# Computed nanobody variants against a lactoylglutathione lyase family enzyme

Target, a catechol 2,3-dioxygenase-like lactoylglutathione lyase family enzyme (possibly one domain of it): MIDHVILTVSSFERSVAFYTQAFGPLGITMAMNFEGQDGHPDLKGFGDGKTIFFWLKEGKSNPDGMHIGFVAEDHGQVDAFYKAALEAGAQMIYEPRIFPEYYPGYYAAWVLDPDGYELELVHKS

Starting nanobody, numbered sequentially along the chain and not by an antibody scheme: QVQLVESGGGLVQAGGSLRLSCAASGSDFRIYAMGWYRQAPGKQRELVAAILSFGYTNYADSVKGRFTLSRDNAKNTVYLQMNSLKPEDTAVYYCNVVTYPDYWGQGTQVTVSS

This is the structural model for those sequences.
């Protein structure tokens, strides 16, 4: 289990707006503005109403080779994530579909965030 | 269900120190962002210090340099070390999770005499 992720984004305003909308179908919301002190960075935290586990840091983005897959509860959540992410300005990589090259129960969608980070939502049946 | 119990308050002279404790039972609160809040009579509750699940801390400007927040994972406890106390620090102090704090305990009273 991953405790947390910190993603370096080039603009807090742009990326907070993007993730606020894209994460809506996952029930993940903006939960904390952390003002950095004592050498710690400012962070924007997203959580599920229990813990805060997806954090943004503002700086030089580094998307090359980064890929983050999120668990979807069903196909509908994959579809809703894809729609919300594109409406928020994501670049499409794969629209929601079965990926038979992995196996027949692999249903996913794949986008780039505003800095080019690959985001995937996947339901496995 | 998690229970949070504040303790360590009391009466202290200006310039003195106190250490508040926040003990949790019922769950491992190490996974939460935790905060200390205070509420003076007739004022809104304010966050004075926060500690993230991965250990980063921040402080309200009014207490920075004087208050130190820490956690003891073995005891499931968060501490607020308050130094150089001022009469303006007089309040009931509460601990809680930072996200969605829907329930508040009794708190612990801190009174700083001039």
């Amino acid at each position: 289990m991953i405790d947390h992720v910190i993603l370096t984004v080039s603009s807090f305003e742009r990326s907070v707006a993007f993730y606020t909308q894209a994460f809506g179908p996952l029930g993940i919301t903006m939960a904390m503005n952390f003002e950095g002190q004592d050498g710690h960075p400012d962070l924007k935290g997203f959580g599920d109403g229990k813990t805060i586990f997806f954090w943004l840091k503002e700086g030089k983005s580094n998307p090359d080779g980064m890929h983050i897959g999120f668990v979807a509860e069903d196909h509908g959540q994959v579809d809703a994530f894809y729609k919300a992410a594109l409406e928020a300005g994501a670049q499409m990589i794969y629209e929601p579909r079965i990926f038979p090259e992995y196996y027949p129960g692999y249903y996913a969608a794949w986008v780039l965030d505003p800095d080019g980070y690959e985001l995937e939502l996947v339901h496995k049946s | 269900q998690v229970q949070l119990v504040e303790s360590g308050g009391g009466l202290v002279q200006a310039g003195g120190s106190l250490r508040l404790s926040c003990a949790a039972s019922g769950s491992d609160f190490r996974i939460y962002a935790m905060g200390w809040y205070r509420q003076a009579p007739g004022k809104q509750r304010e966050l004075v210090a926060a500690i993230l699940s991965f250990g980063y801390t921040n402080y309200a400007d009014s207490v920075k340099g004087r208050f130190t927040l820490s956690r003891d994972n073995a005891k499931n406890t968060v501490y607020l070390q308050m130094n150089s106390l001022k009469p303006e620090d007089t309040a009931v102090y509460y601990c809680n999770v930072v996200t969605y704090p829907d329930y508040w305990g009794q708190g612990t009273q801190v009174t700083v005499s001039s």

Every structure and every binding outcome described here comes from computational prediction; none has been measured.

## N58K

The first variant carries one mutation in CDR2, N58K, and its predicted affinity is much lower than that of the starting design. Asn58 of the binder lies against the target's Phe34 and Gln37, and its side chain hydrogen-bonds to the backbone of Glu35. With Lys58 the model no longer settles on a reliable placement, so no replacement contacts can be read. Lysine is longer and charged, and probably does not fit where a compact, neutral amide did. The starting sequence remains the working design.

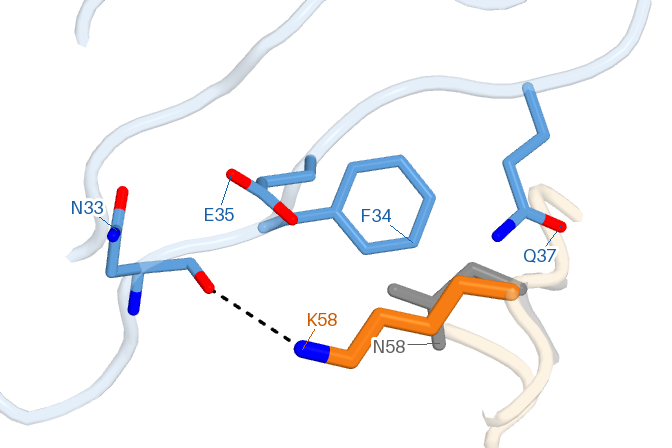
The N58K mutation, with the old side chain in gray, the new one in orange and target residues Asn33, Phe34, Glu35 and Gln37 in blue. Each close-up shows one of several predicted models, with close polar atoms joined by dashes; a bond that most other predictions lack is treated as absent in the text.

## Y100F

This variant changes one CDR3 residue, Y100F, and its predicted affinity is essentially unchanged. Tyr100 hydrogen-bonds to the target's Thr29 and rests on Gly49. Phe100 lacks the hydroxyl and touches Ala31 instead. The lost polar contact and the new nonpolar one may roughly offset each other. The mutation is not carried forward.

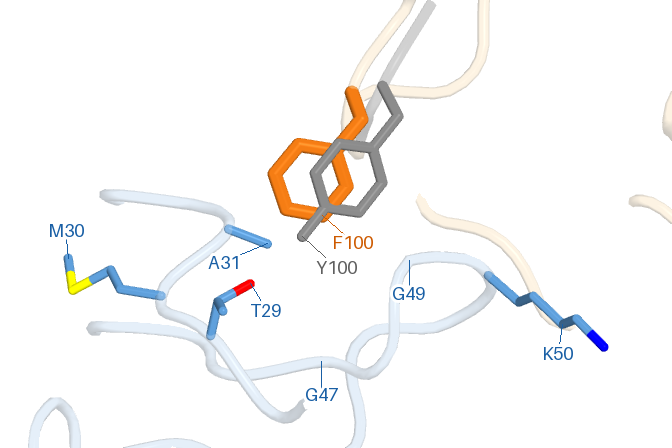
Y100F beside target residues Thr29, Met30, Ala31, Gly47, Gly49 and Lys50.

## A33H, F54L and Y100F

Three mutations are combined here: A33H in CDR1, F54L in CDR2 and Y100F in CDR3. Predicted affinity is much lower. In the working design, Ala33 only grazes the target's Ile52, while Phe54 fills a largely nonpolar site formed by His4, Ile6, Leu43 and Trp55. The variant has no dependable predicted placement. Y100F alone was neutral, so suspicion falls on A33H, F54L or the combination, but nothing separates them. The working design stays as it was.

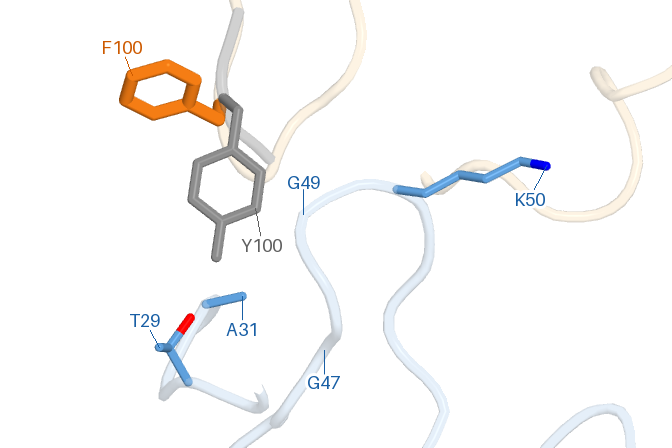
Y100F, laid onto the earlier design's pose, near target residues Thr29, Ala31, Gly47, Gly49 and Lys50.

## L52I, F54H and Y59H

All three mutations, L52I, F54H and Y59H, fall in CDR2, and predicted affinity is much lower. Leu52 sits against the target's Met32, Phe34 and Trp55, next to the site occupied by Phe54. Tyr59 contributes a hydrogen bond from its backbone to Gln37. None of these contacts can be traced in the variant, whose placement is uncertain. Replacing Phe54 with the more polar histidine may weaken the nonpolar contact, though the other two mutations could share the blame. None is kept.

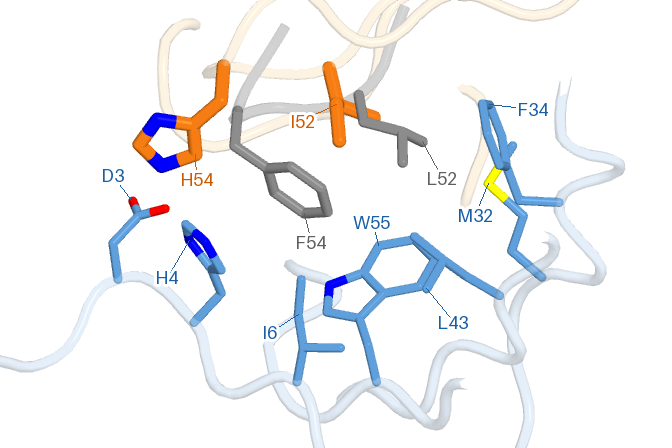
F54H and L52I, laid onto the earlier design's pose, with target residues Asp3, His4, Ile6, Met32, Phe34, Leu43 and Trp55.

## A50G, L52F and Y100A

This variant joins A50G and L52F in CDR2 with Y100A in CDR3. Its predicted affinity is much lower. Ala50 makes only a marginal contact with the target's Met32, whereas Leu52 is well buried against Met32, Phe34 and Trp55. The prediction again fails to place the binder reliably. Phenylalanine is bulkier than leucine and may crowd that site, but the three effects cannot be told apart. The working design is retained.

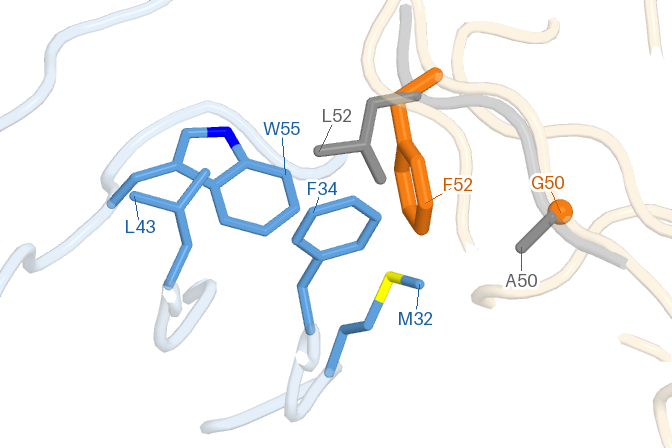
L52F and A50G, laid onto the earlier design's pose, with target residues Met32, Phe34, Leu43 and Trp55.

## I31A, S53A and F54I

Here I31A in CDR1 is paired with S53A and F54I in CDR2, and predicted affinity is much lower. Ile31 covers the target's Thr51, Ser53 lies at the edge of Asp3, and Phe54 holds its place among His4, Ile6, Leu43 and Trp55. The variant yields no trustworthy set of contacts. Both I31A and F54I reduce nonpolar bulk, a plausible but unproven cause. The starting sequence is still the working design.

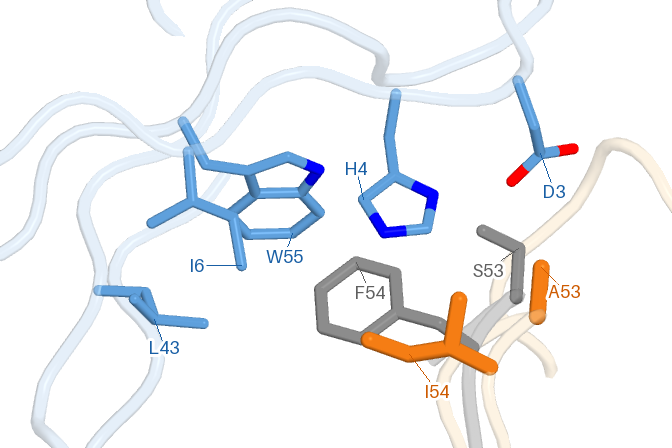
F54I and S53A, laid onto the earlier design's pose, with target residues Asp3, His4, Ile6, Leu43 and Trp55.

## Y59F, Y100E and D102S

The variant with Y59F in CDR2 and Y100E and D102S in CDR3 has higher predicted affinity. Phe59 keeps the backbone hydrogen bond to the target's Gln37. Glu100 gives up tyrosine's contacts with Thr29 and Gly49 without gaining a stable one, and residue 102 has none before or after. Elsewhere, Ser53 now hydrogen-bonds to Asp3, and the Thr99 side chain to the backbone of Gly49. Those two bonds may account for the gain, but no single mutation can be credited. All three are carried forward.

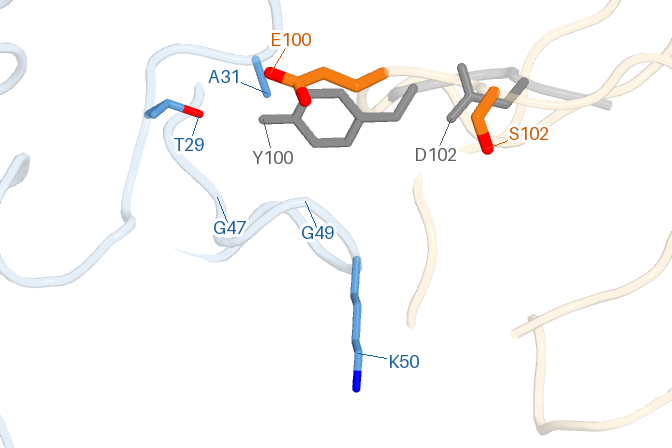
Y100E and D102S near target residues Thr29, Ala31, Gly47, Gly49 and Lys50.

## V98A

A single CDR3 mutation, V98A, gives lower predicted affinity than the new working design. Val98 presses against the target's Met32, while the smaller Ala98 makes only slight contact with Met32 and Ile52. Ala33 picks up Met32, and Glu100 forms a backbone-to-backbone hydrogen bond with Gly49, but the Ser53 bond to Asp3 and the Thr99 contacts with Gly49 vanish. Reduced nonpolar bulk is the likely root. Val98 stays.

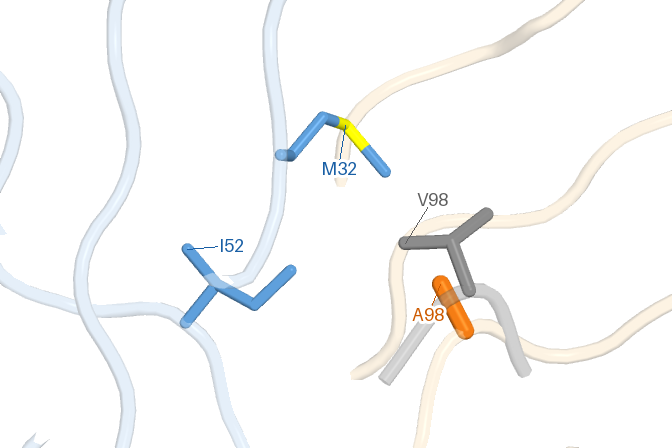
V98A beside target residues Met32 and Ile52.

## A33V

This variant makes one change in CDR1, A33V, and its predicted affinity is higher. Ala33 merely skims the target's Ile52, whereas Val33 reaches Met32, Ile52 and Trp55. The larger nonpolar side chain probably covers more of this nonpolar surface. Because the mutation is tested alone, the predicted gain belongs to it. A33V joins the working design.

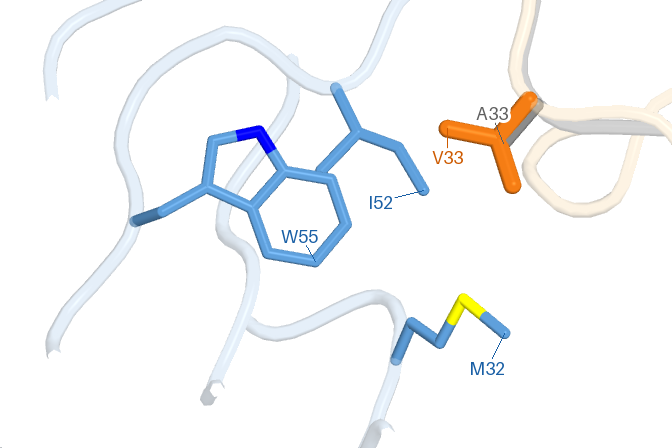
A33V with target residues Met32, Ile52 and Trp55.

## F59Y

F59Y restores the original CDR2 tyrosine within the current working design, and predicted affinity is much lower. Residue 59 bonds to the target's Gln37 through its backbone, which both side chains leave in place in principle, and the starting design itself was modelled with Tyr59. Now the placement becomes unreliable. The contacts do not explain so large a drop. Phe59 is kept.

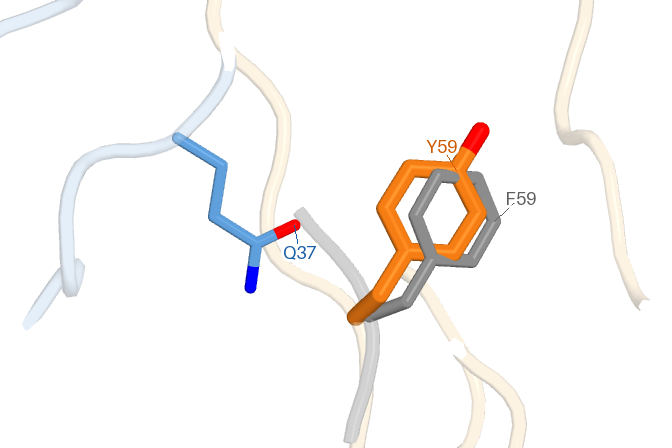
F59Y, laid onto the earlier design's pose, near target residue Gln37.

## A50L, Y56W and P101D

Combining A50L and Y56W in CDR2 with P101D in CDR3 gives higher predicted affinity. Leu50 now lies on the target's Phe34, where Ala50 had only slight contact with Met32. Trp56 keeps tyrosine's neighbors, Phe34, His40, Pro41 and Leu43. Residue 101 has no lasting contact either way, and Leu52 lets go of Met32. Added nonpolar surface at positions 50 and 56 may help, but the shares are unresolved. All three mutations enter the working design.

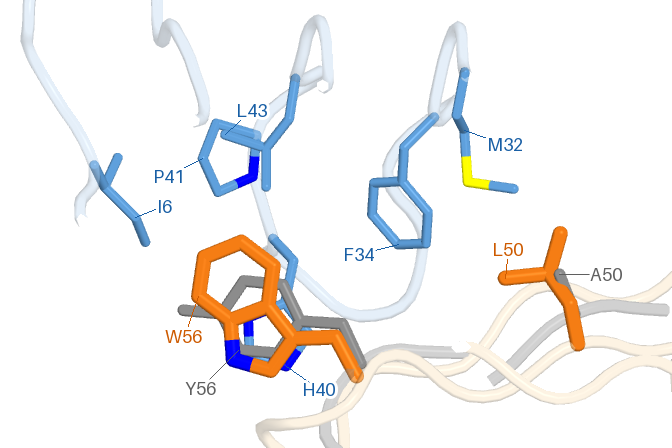
Y56W and A50L with target residues Ile6, Met32, Phe34, His40, Pro41 and Leu43.

## V98S

Position 98 in CDR3 is changed again, by V98S alone, and predicted affinity is lower. Val98's contact with the target's Met32 shrinks to a faint touch on Met32 and Ile52, and the Thr99 side chain loses its hydrogen bond to the Gly49 backbone. Serine is smaller and more polar, which probably suits this nonpolar spot poorly, in line with V98A. Valine remains in the working design.

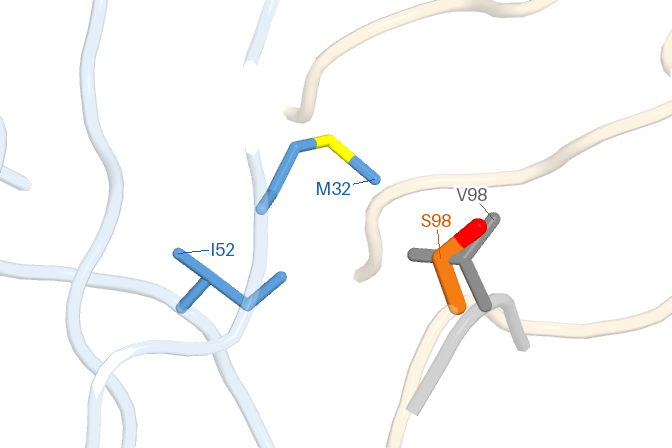
V98S beside target residues Met32 and Ile52.

## I31K, L52W and N58H

With I31K in CDR1 and L52W and N58H in CDR2, predicted affinity is much lower. The working design has Ile31 on the target's Thr51, Leu52 on Phe34 and Trp55, and Asn58 on Phe34 and Gln37 with its side-chain bond to the Glu35 backbone. No reliable pose emerges to show what replaces them. All three new side chains are larger, so crowding is possible, but the cause cannot be assigned. None is adopted.

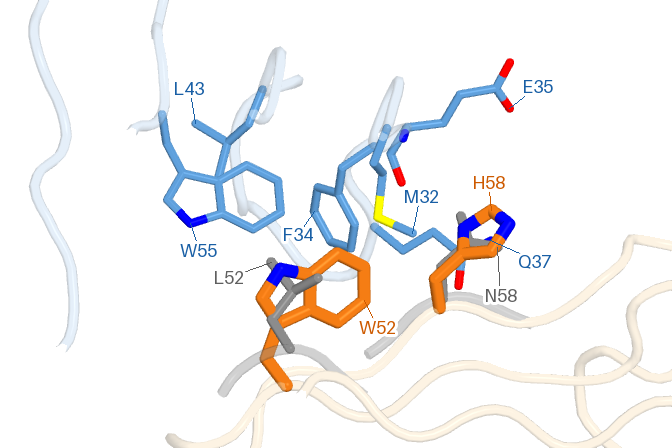
L52W and N58H, laid onto the earlier design's pose, with target residues Met32, Phe34, Glu35, Gln37, Leu43 and Trp55.

## S53D

One CDR2 mutation, S53D, gives lower predicted affinity. Ser53 hydrogen-bonds to the target's Asp3, whereas Asp53 sets a second negative charge beside it. Repulsion is the probable reason. Thr99 also loses its bonds to the Gly49 and Lys50 backbones, while Glu100 gains contact with Gly49, including a backbone-to-backbone hydrogen bond. Ser53 is retained.

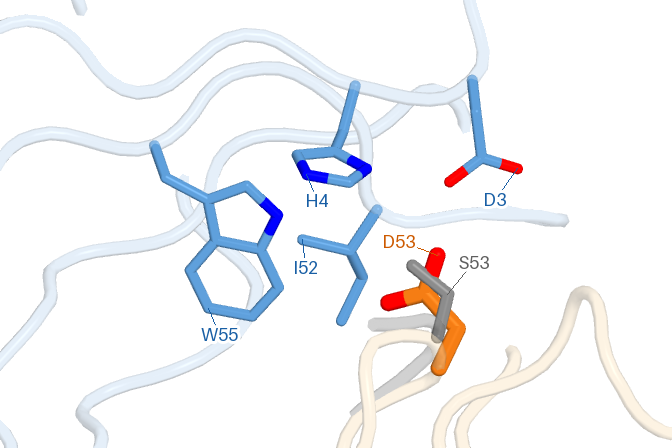
S53D with target residues Asp3, His4, Ile52 and Trp55.

## V33R, L50E and S53V

This variant brings together V33R in CDR1 and L50E and S53V in CDR2. Predicted affinity is much lower. Val33 contacts the target's Met32, Ile52 and Trp55, Leu50 covers Phe34, and Ser53 bonds to Asp3. The model cannot place the changed binder with confidence. Two charges introduced at nonpolar contacts are a likely burden, and valine cannot replace serine's side-chain hydrogen bond, but the contributions remain mixed. The working design is unchanged.

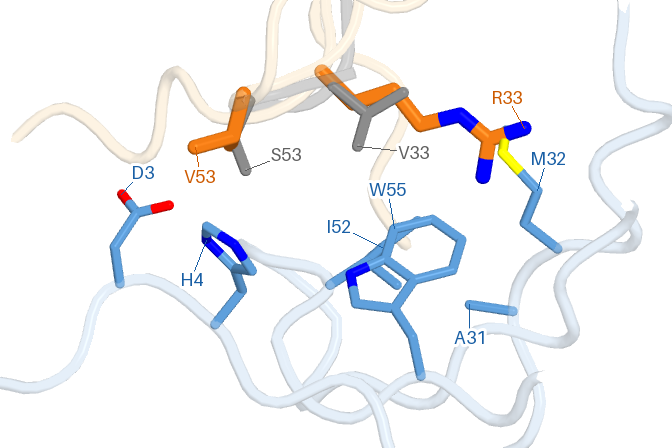
V33R and S53V, laid onto the earlier design's pose, with target residues Asp3, His4, Ala31, Met32, Ile52 and Trp55.

## L50A, W56S and N58S

Three CDR2 mutations, L50A, W56S and N58S, together give lower predicted affinity. Ala50 loses the target's Phe34 for a weak brush with Met32. Ser56 keeps Phe34 and gains a hydrogen bond to His40, but drops Pro41 and Leu43. Ser58 preserves the bond to the Glu35 backbone yet leaves Gln37. Less nonpolar coverage is the likeliest common thread, with no way to apportion it. The working design does not change.

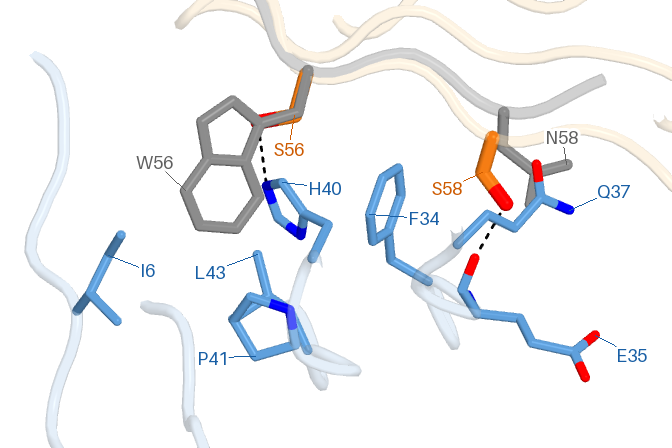
W56S and N58S with target residues Ile6, Phe34, Glu35, Gln37, His40, Pro41 and Leu43.

## The best design overall

The best design carries A33V, A50L, Y56W, Y59F, Y100E, P101D and D102S. Its predicted affinity is much higher than the starting design's, and its modelled interface is moderately confident.

Best design: QVQLVESGGGLVQAGGSLRLSCAASGSDFRIYVMGWYRQAPGKQRELVALILSFGWTNFADSVKGRFTLSRDNAKNTVYLQMNSLKPEDTAVYYCNVVTEDSYWGQGTQVTVSS

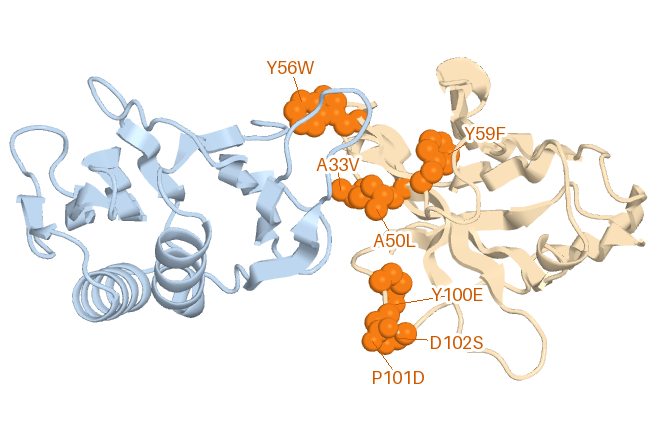
The whole final complex, with the target in pale blue, the binder in pale orange and the side chains that differ from the start as orange spheres.

## What this target wants from a binder

The predictions favor a nonpolar core flanked by a few precise polar contacts. The clearest evidence is at positions 33 and 98, where single mutations favor valine: it outperforms alanine at both, and serine at 98. These side chains meet the target's Met32, with Val33 also reaching Ile52 and Trp55.

Leu52 and Phe54 appear to anchor the center, against Phe34 and Trp55 and, for Phe54, His4, Ile6 and Leu43. Every substitution tried there accompanies a large predicted loss, but always alongside other mutations, so their importance is likely and not isolated. Leu50 and Trp56 extend the nonpolar coverage, with the same caution.

At the edges, the predictions favor a small, neutral hydrogen-bonding residue. Ser53 suits Asp3, where an added acid is unfavorable. Asn58 holds the Glu35 backbone, and lysine there is strongly disfavored. Thr99, never varied, bonds to the backbones of Gly49 and Lys50. Phe59 is preferred over tyrosine in the later design, for reasons the contacts leave open.

Position 100 tolerates phenylalanine in place of tyrosine, and the benefit of glutamate there is not isolated. Above all, the predictions advise against trimming the nonpolar side chains, placing charge among them, or setting a negative charge beside Asp3.